# Swapping antibody residues against a Roadblock/LAMTOR2 domain protein

The target is a Roadblock/LAMTOR2 domain-containing protein from a Planctomycetota bacterium.

Target sequence: MIDILQALNQAPGIKGSMIVTEDGLVVQEDLGPTLDKETVSALSANIIMTTKRMISKLGWKTFKRYILSAAYGRIVLHDLNGPFLVVVTDMNIKVDQILIEIASAAKKFQKKKQISG

Starting antibody Fv, numbered sequentially along each chain: VH: EVKLVESGGDLVKPGGSLKLSCAASGFTFGGYLMSWVRQTPDKRLEWVATINYLFGLTYYPDSVKGRFTISRDNAKNTLYLQMSSLKSEDTAMYYCARFQSDDEGGMDYWGQGTTVTVSS VL: DIELTQSPSSLTVTAGEKVTMSCKSSQSLYFKSWNKNYLTWYQQKPGQPPKLLIYWASTRDSGVPDRFTGSGSGRDFTLTISSVQAEDLAVYYCQNLLKYPFTFGAGTKLELK

Co-folded model of the target and the binder:
């Protein structure tokens, strides 16, 4: 699990990654030195809860991935069918490249989850 | 060319409040991690606060958490430190510092500092 | 919290001598994902703010003379000045930048005879 996050963090522009539950419990983290797990997990939980409420009002059943772009960085949340993969990036990595890296990591995470349980 | 100028340091009584400012120029302020670092009279350096460029994430040591608030105004290129419930151990020279842009390996520019004295 | 222990607390040397100072961390400062040690050295001359000298344990900041060499990994780090110059009179601080809180060492004061 940590090896998947460590590999993901090799991509230039990724500042850290973690796996959290939708209520903010940290399952695993590999955040870069300038990020803090409690701060990022709390932000992630707020984003997940707010987004699910909005999506439900629109009649949409689910979402798979969420990209929130600020002026100088991004947070990406990817649903792992229960927990979320959270990735923090700067603006130097293009969105398409982020999606490729996240899809690869998510697939590896799901394979390890299926094998162990 | 990169310039950081702190202001707002003063003599205050214990329990008092003070707001420090840091005017930044010569770089794209909003894209940088910014910190306050203080130097106490015995010349020790202590990290005080960091504010991230992403969603205003902030970080503090236990010694100031709950009493100090770092903030930024990217439109004014200004960093702030709001200090409250000041104690004598908060007496120090307060520096504004910028992190390097890539990989954040060090604080590459520092201001000249502003002095805060907490005394009865 | 990561504690940094610098030694010696002060050094008195003659110009042209080689000096070595130590920074020891209570925990490893190695970040495996980026293969970097997040130990930073600053120089502070009298009456001036600190100046970035070395980051990632061994990388000199732009404009830092070649006589300054940072080395070490994990928990043990060294700053070496190969031939001390008069302008090197300063206090040298190490800092943890691996994880919050970003603690500093107490400094090593370099004096010239």
């Amino acid at each position: 699990m940590i090896d998947i996050l460590q590999a993901l963090n090799q991509a230039p522009g990724i500042k850290g990654s973690m796996i959290v539950t939708e209520d903010g419990l940290v399952v695993q983290e590999d955040l870069g030195p300038t990020l803090d797990k409690e701060t990022v997990s709390a932000l992630s939980a707020n984003i997940i809860m707010t987004t699910k409420r909005m999506i439900s009002k629109l009649g949409w059943k689910t979402f798979k991935r969420y990209i929130l772009s600020a002026a100088y960085g991004r947070i990406v949340l990817h649903d792992l069918n229960g927990p979320f993969l959270v990735v923090v990036t700067d603006m130097n990595i293009k969105v398409d490249q982020i999606l490729i890296e996240i899809a690869s990591a998510a697939k590896k995470f799901q394979k390890k989850k299926q094998i162990s349980g | 060319e990169v310039k950081l100028v702190e202001s707002g340091g003063d003599l205050v009584k214990p329990g008092g409040s003070l707001k420090l400012s840091c005017a930044a120029s010569g770089f794209t302020f909003g894209g940088y991690l910014m910190s306050w670092v203080r130097q106490t009279p015995d010349k020790r350096l202590e990290w005080v606060a960091t504010i991230n460029y992403l969603f205003g994430l902030t970080y503090y040591p236990d010694s100031v958490k709950g009493r100090f608030t770092i903030s930024r105004d990217n439109a004014k290129n200004t960093l702030y430190l709001q200090m409250s419930s000041l104690k004598s151990e908060d007496t120090a020279m307060y520096y504004c510092a910028r992190f390097q842009s890539d990989d954040e390996g060090g604080m590459d520019y520092w201001g000249q500092g502003t002095t805060v004295t907490v005394s009865s | 919290d990561i504690e940094l222990t610098q030694s010696p607390s002060s050094l008195t040397v003659t110009a042209g001598e080689k000096v070595t100072m130590s920074c020891k961390s209570s925990q490893s400062l190695y970040f495996k994902s980026w293969n970097k040690n997040y130990l930073t050295w600053y120089q502070q001359k009298p009456g001036q703010p600190p100046k970035l000298l070395i980051y990632w344990a061994s990388t000199r900041d732009s404009g830092v003379p070649d006589r300054f060499t940072g080395s070490g990994s994990g928990r043990d780090f060294t700053l070496t000045i190969s031939s001390v110059q008069a302008e090197d009179l300063a206090v040298y601080y190490c800092q943890n930048l691996l994880k919050y809180p970003f603690t500093f060492g107490a400094g090593t004061k370099l004096e010239l005879k």

Every structure and effect described here comes from computational prediction, not from measurement.

## Round 1: heavy-chain Leu57Phe

Heavy-chain Leu57, in CDR-H2, rests against Thr39 on a target helix. With phenylalanine in its place, predicted affinity is about the same, and the starting sequence remains the working design.

The ring keeps the Thr39 contact and reaches the target's Leu43. A larger hydrophobic group seems to fit here, though the added contact brings no clear benefit.

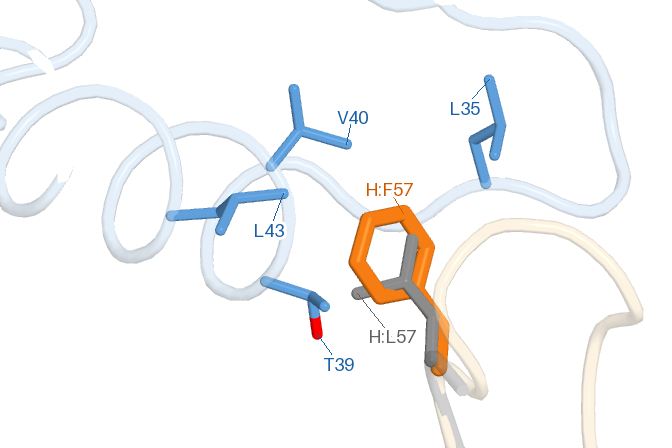
Heavy-chain Leu57Phe beside target Leu35, Thr39, Val40 and Leu43, with the old side chain gray, the new one orange and target residues blue. Here and below, any dashes link polar atoms that lie close in one sampled model; the text goes by what most predictions agree on, which may be fewer bonds.

## Round 2: heavy-chain Leu57His

The same leucine, lying against target Thr39, now becomes histidine. Predicted affinity is far lower, so leucine stays.

The model cannot place this variant reliably, leaving no new contacts to read. Since phenylalanine is tolerated, ring size is an unlikely cause. Histidine's polar nitrogens may be poorly suited to a spot near the target's hydrophobic Leu43.

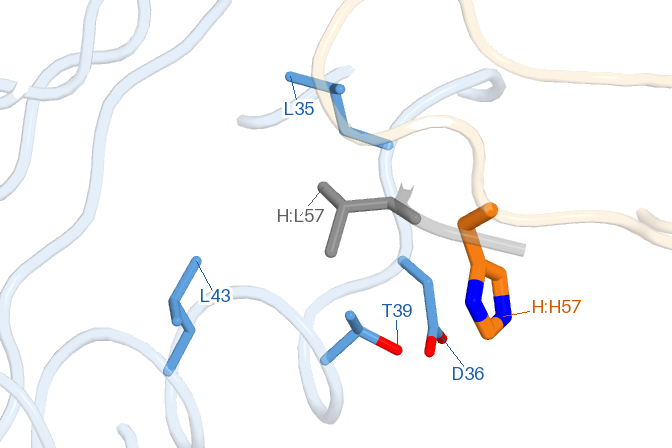
Heavy-chain Leu57His with target Leu35, Asp36, Thr39 and Leu43.

## Round 3: light-chain Lys32Gly

Light-chain Lys32, in CDR-L1, only grazes the target's Gln6. Replacing it with glycine gives lower predicted affinity, and the swap is dropped.

No trustworthy binding arrangement emerges, and so faint a contact hardly explains the loss. Glycine frees the backbone, which may loosen a loop whose neighboring residues, light-chain Phe31, Ser33 and Trp34, all engage the target.

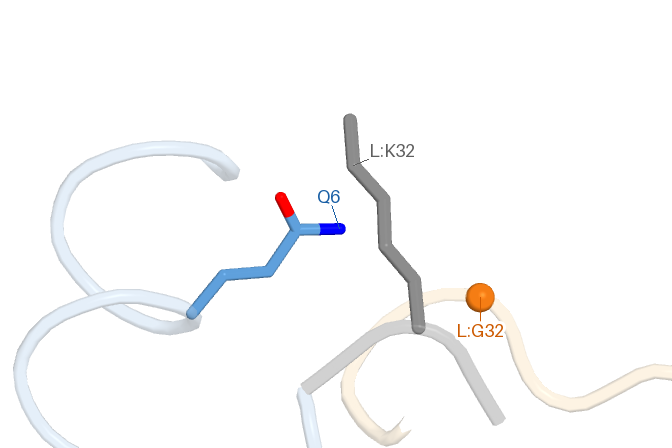
Light-chain Lys32Gly with target Gln6.

## Round 4: heavy-chain Leu33Ala, Phe55Trp and Glu104His

Three heavy-chain loops change together. Leu33 in CDR-H1 touches target Thr34, and Phe55 in CDR-H2 lies on target Leu68, Ala70 and Ile75. Glu104 in CDR-H3 also touches Thr34 and forms a salt bridge with target Lys15. The combination has far lower predicted affinity and is set aside.

The modelled complex is too uncertain to interpret. Alanine could leave a gap, tryptophan could crowd the hydrophobic patch, and histidine gives up the negative charge, but no single swap can be blamed.

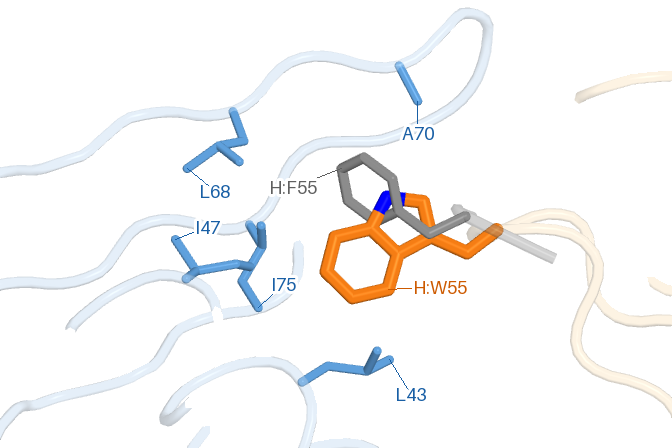
Heavy-chain Phe55Trp with target Leu43, Ile47, Leu68, Ala70 and Ile75.

## Round 5: heavy-chain Glu104Leu

Here heavy-chain Glu104 alone changes, from an acid that pairs with target Lys15 and touches Thr34 to a nonpolar leucine. Predicted affinity shows little change, and the working design keeps glutamate.

Leucine loses the salt bridge but sits against target Pro33 and Thr34. Among other shifts, heavy-chain Asn52 gains a hydrogen bond to the Thr34 backbone, while light-chain Phe31 leaves Pro33. Either the salt bridge is worth little, as is common near solvent, or the new contacts compensate.

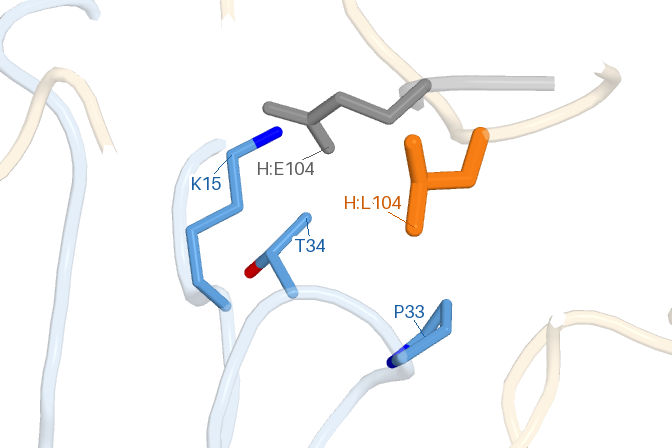
Heavy-chain Glu104Leu with target Lys15, Pro33 and Thr34.

## Round 6: light-chain Lys32Arg

Light-chain Lys32, in marginal contact with target Gln6, is swapped for arginine. This leaves predicted affinity essentially level, so lysine is retained.

Arginine forms a hydrogen bond to Gln6, which may add little at the edge of the interface. Taken with the glycine result, this suggests that the position benefits from having a side chain, or a positive charge, more than from that particular bond.

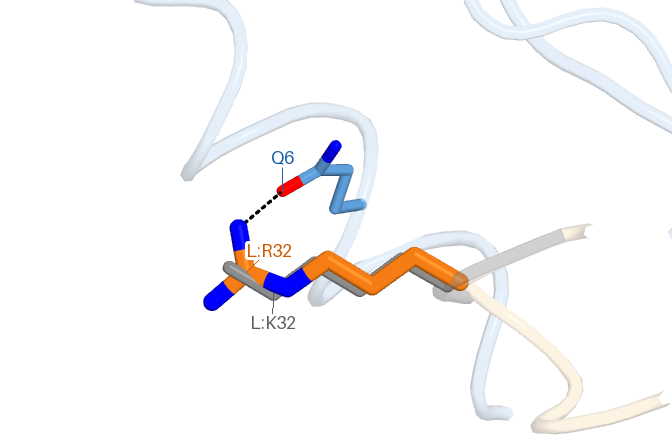
Light-chain Lys32Arg with target Gln6.

## Round 7: heavy-chain Tyr59Gln

Heavy-chain Tyr59, in CDR-H2, leans on target Asp36 and Thr39. When glutamine replaces it, predicted affinity is higher, and this variant becomes the working design.

Glutamine keeps the Asp36 contact and makes a hydrogen bond to Thr39. Both target residues are polar, so a slim, flexible amide probably matches them better than a bulky ring does.

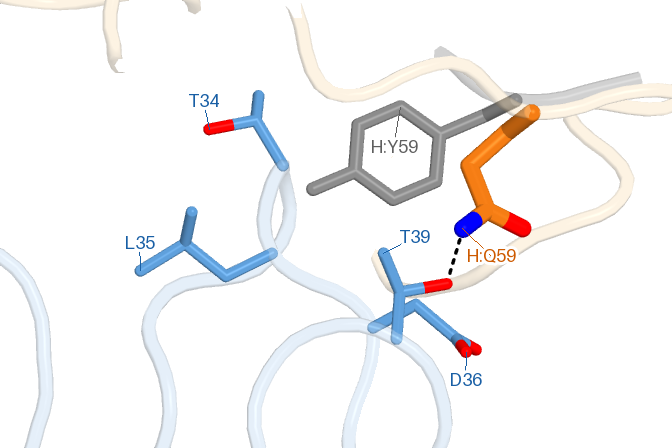
Heavy-chain Tyr59Gln with target Thr34, Leu35, Asp36 and Thr39.

## Round 8: heavy-chain Gly30Ser and Gln59Tyr, light-chain Leu98Phe

Heavy-chain Gly30 in CDR-H1 brushes target Tyr72, and light-chain Leu98 in CDR-L3 brushes target Pro33. Both grow larger, while heavy-chain Gln59, which touches Asp36 and bonds to Thr39, returns to tyrosine. Predicted affinity falls far below that of the working design, and none of the swaps is kept.

The prediction settles on no dependable complex. Undoing round 7 probably accounts for part of the drop. Added bulk at the other two sites may contribute, but their effects cannot be separated.

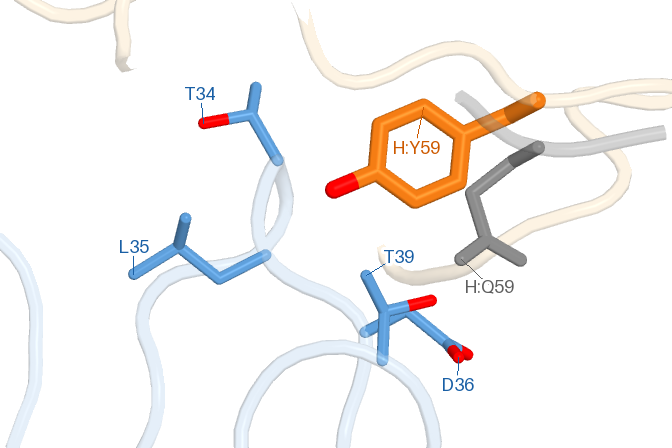
Heavy-chain Gln59Tyr with target Thr34, Leu35, Asp36 and Thr39.

## Round 9: heavy-chain Tyr53Arg

In CDR-H2, heavy-chain Tyr53 sits against the target's Tyr72. Arginine here yields higher predicted affinity and joins Gln59 in the working design.

The arginine still lies along Tyr72 and adds a salt bridge to target Asp90, a loop residue. That pairing plausibly outweighs the nearby positive charge of target Lys15. Elsewhere, heavy-chain Asn52 gains a hydrogen bond to the Thr34 backbone and heavy-chain Thr28 loses touch with Tyr72, so the effect may not be purely local.

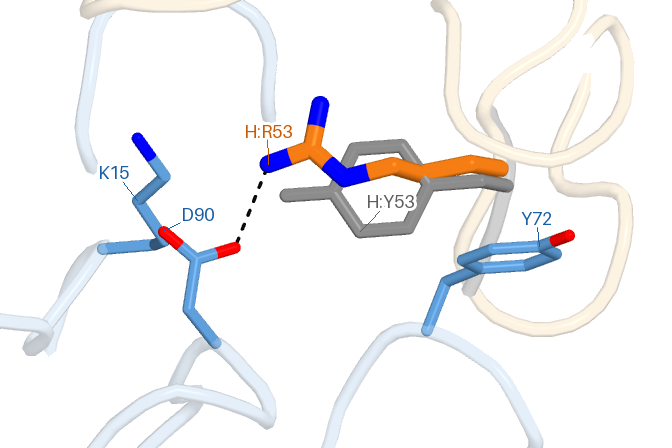
Heavy-chain Tyr53Arg with target Lys15, Tyr72 and Asp90.

## Round 10: heavy-chain Leu54Ile

Heavy-chain Leu54, in CDR-H2, now covers Gly73 and Val88 on the target's strands, and it is swapped for its isomer, isoleucine. Predicted affinity holds roughly steady, and leucine remains.

Isoleucine preserves both contacts and also meets target Lys15. This surface seems to accept either shape of medium-sized hydrophobic side chain.

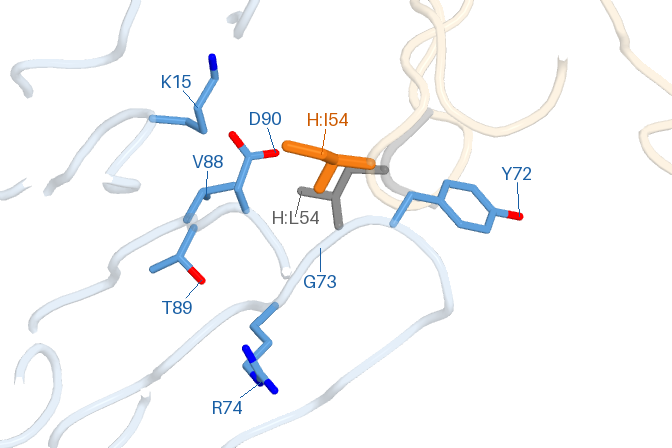
Heavy-chain Leu54Ile with target Lys15, Tyr72, Gly73, Arg74, Val88, Thr89 and Asp90.

## Round 11: heavy-chain Leu33Ile, Asn52His and Leu57Phe

Heavy-chain Leu33 touches target Thr34, and heavy-chain Asn52 hydrogen-bonds to that residue's backbone. Heavy-chain Leu57 at this stage only skims target Val40 and Leu43. With all three swapped, predicted affinity is higher, and the set enters the working design.

Ile33 keeps the Thr34 contact. His52 hydrogen-bonds to Thr34 and fits against both it and Leu35, while Phe57 lies on Thr39 and Leu43. Heavy-chain Phe99 also comes to touch Thr34, and heavy-chain Leu54 reaches target Tyr72.

A snugger fit around the Thr34 loop and the adjoining helix is a reasonable explanation, but the credit belongs to the group. Leu57Phe alone made no clear difference in round 1, though in a different background.

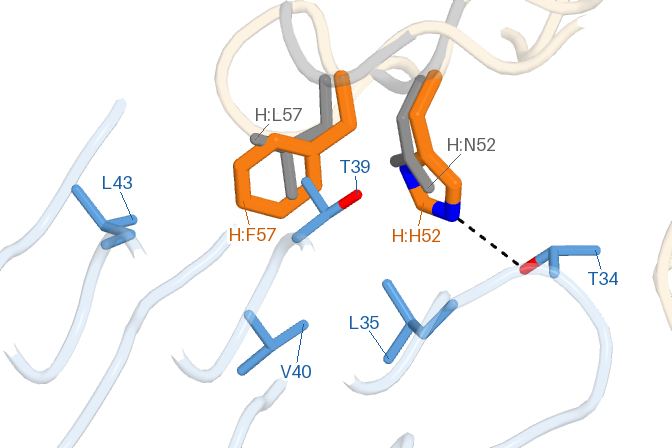
Heavy-chain Leu57Phe and Asn52His with target Thr34, Leu35, Thr39, Val40 and Leu43.

## Round 12: light-chain Phe31Tyr

Light-chain Phe31, in CDR-L1, lies across target Leu31, Gly32 and Pro33. Adding a hydroxyl to make tyrosine leaves predicted affinity much as it was, so phenylalanine stays.

Tyrosine hydrogen-bonds to target Asp30 and the Gly32 backbone and still covers Pro33. Heavy-chain contacts shift too, with Arg53 leaving target Tyr72 and Phe55 leaving target Leu43. These losses, or the cost of stripping water from the hydroxyl and its partners, may cancel the new bonds.

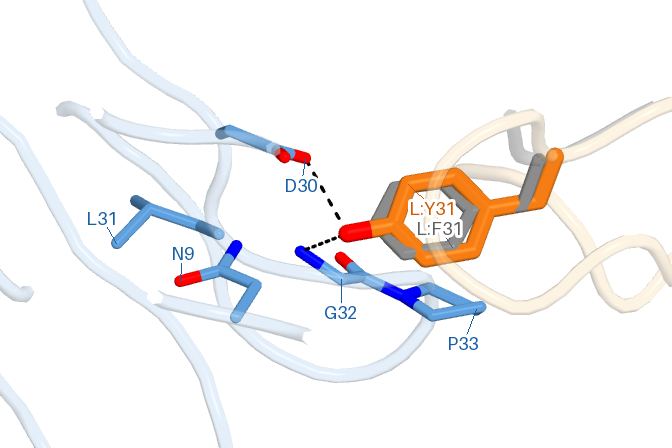
Light-chain Phe31Tyr with target Asn9, Asp30, Leu31, Gly32 and Pro33.

## Round 13: light-chain Phe102Trp

Light-chain Phe102, in CDR-L3, is just within reach of target Pro33 and Thr34. Tryptophan brings no clear change in predicted affinity and is not adopted.

The larger ring meets Thr34 properly, and light-chain Phe31 and Tyr100 pick up contacts with target Asp30 and Asp36, respectively. However, heavy-chain Phe99 loses its contact with Thr34, and heavy-chain Glu104 loses its hydrogen bond there. The space around Thr34 may already be full, so that one contact displaces another.

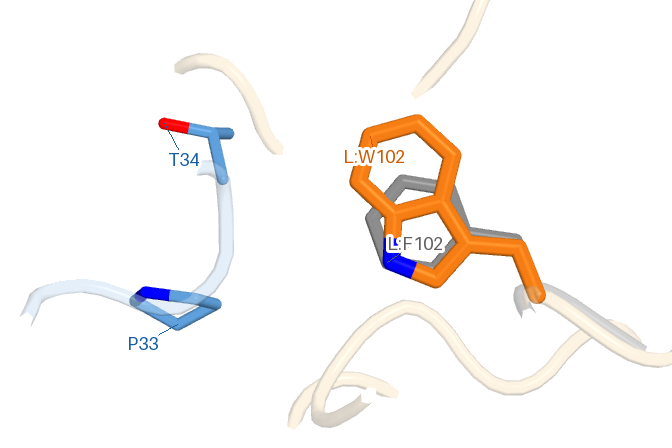
Light-chain Phe102Trp with target Pro33 and Thr34.

## Round 14: light-chain Leu98Val

Light-chain Leu98, in slight contact with target Pro33, is shortened to valine. Predicted affinity is about equal, and the working design is unaltered.

Valine touches Pro33 just as lightly, and heavy-chain Leu54 slips off target Tyr72. Light-chain position 98 appears to contribute little directly.

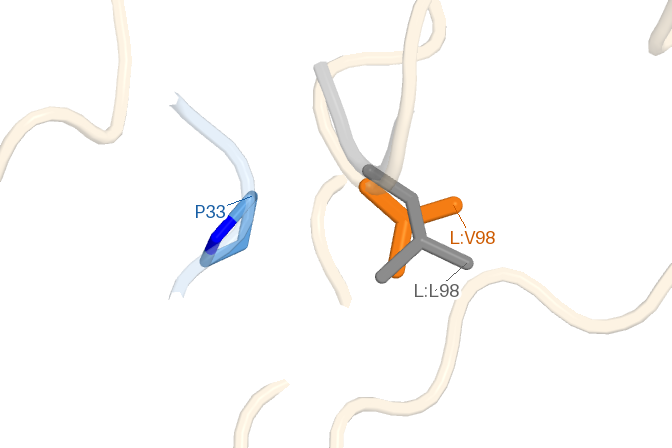
Light-chain Leu98Val with target Pro33.

## The resulting design

The best design overall is the one from round 11: VH: EVKLVESGGDLVKPGGSLKLSCAASGFTFGGYIMSWVRQTPDKRLEWVATIHRLFGFTQYPDSVKGRFTISRDNAKNTLYLQMSSLKSEDTAMYYCARFQSDDEGGMDYWGQGTTVTVSS VL: DIELTQSPSSLTVTAGEKVTMSCKSSQSLYFKSWNKNYLTWYQQKPGQPPKLLIYWASTRDSGVPDRFTGSGSGRDFTLTISSVQAEDLAVYYCQNLLKYPFTFGAGTKLELK

It carries heavy-chain Leu33Ile, Asn52His, Tyr53Arg, Leu57Phe and Tyr59Gln, with the light chain unchanged. Its predicted affinity is far higher than that of the starting antibody, and its interface is modelled with confidence.

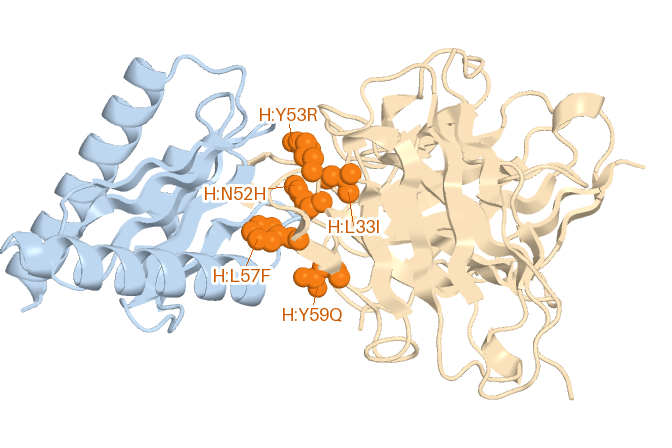
The whole final complex, with the target pale blue, the antibody pale orange and side chains that differ from the start as orange spheres.

## What this target wants from a binder

The predictions favor a binder that encloses the target loop from Gly32 to Asp36. Heavy-chain Ile33, His52, Phe99 and Glu104 and light-chain Tyr100 surround Thr34, combining close packing with hydrogen bonds. Aromatic light-chain Phe31, Trp34 and Tyr38 cover Pro33, while light-chain Ser33 and Trp34 bond to target Asp30 and the Asn9 backbone.

On the adjacent helix and strands, the predictions favor hydrophobic side chains: heavy-chain Phe55 against target Leu43, Leu68, Ala70 and Ile75, leucine or isoleucine at heavy-chain 54, and phenylalanine or leucine at heavy-chain 57. Polar spots are best served by matched partners, with heavy-chain Gln59 bonding to target Thr39 and heavy-chain Arg53 pairing with target Asp90.

The predictions disfavor histidine at heavy-chain 57, glycine at light-chain 32 and tyrosine in place of heavy-chain Gln59. The combinations in rounds 4 and 8 also fare badly, without a single identifiable culprit. A salt bridge to target Lys15 appears dispensable, and extra hydrogen bonds from CDR-L1 or more bulk at light-chain 102 bring no clear predicted gain.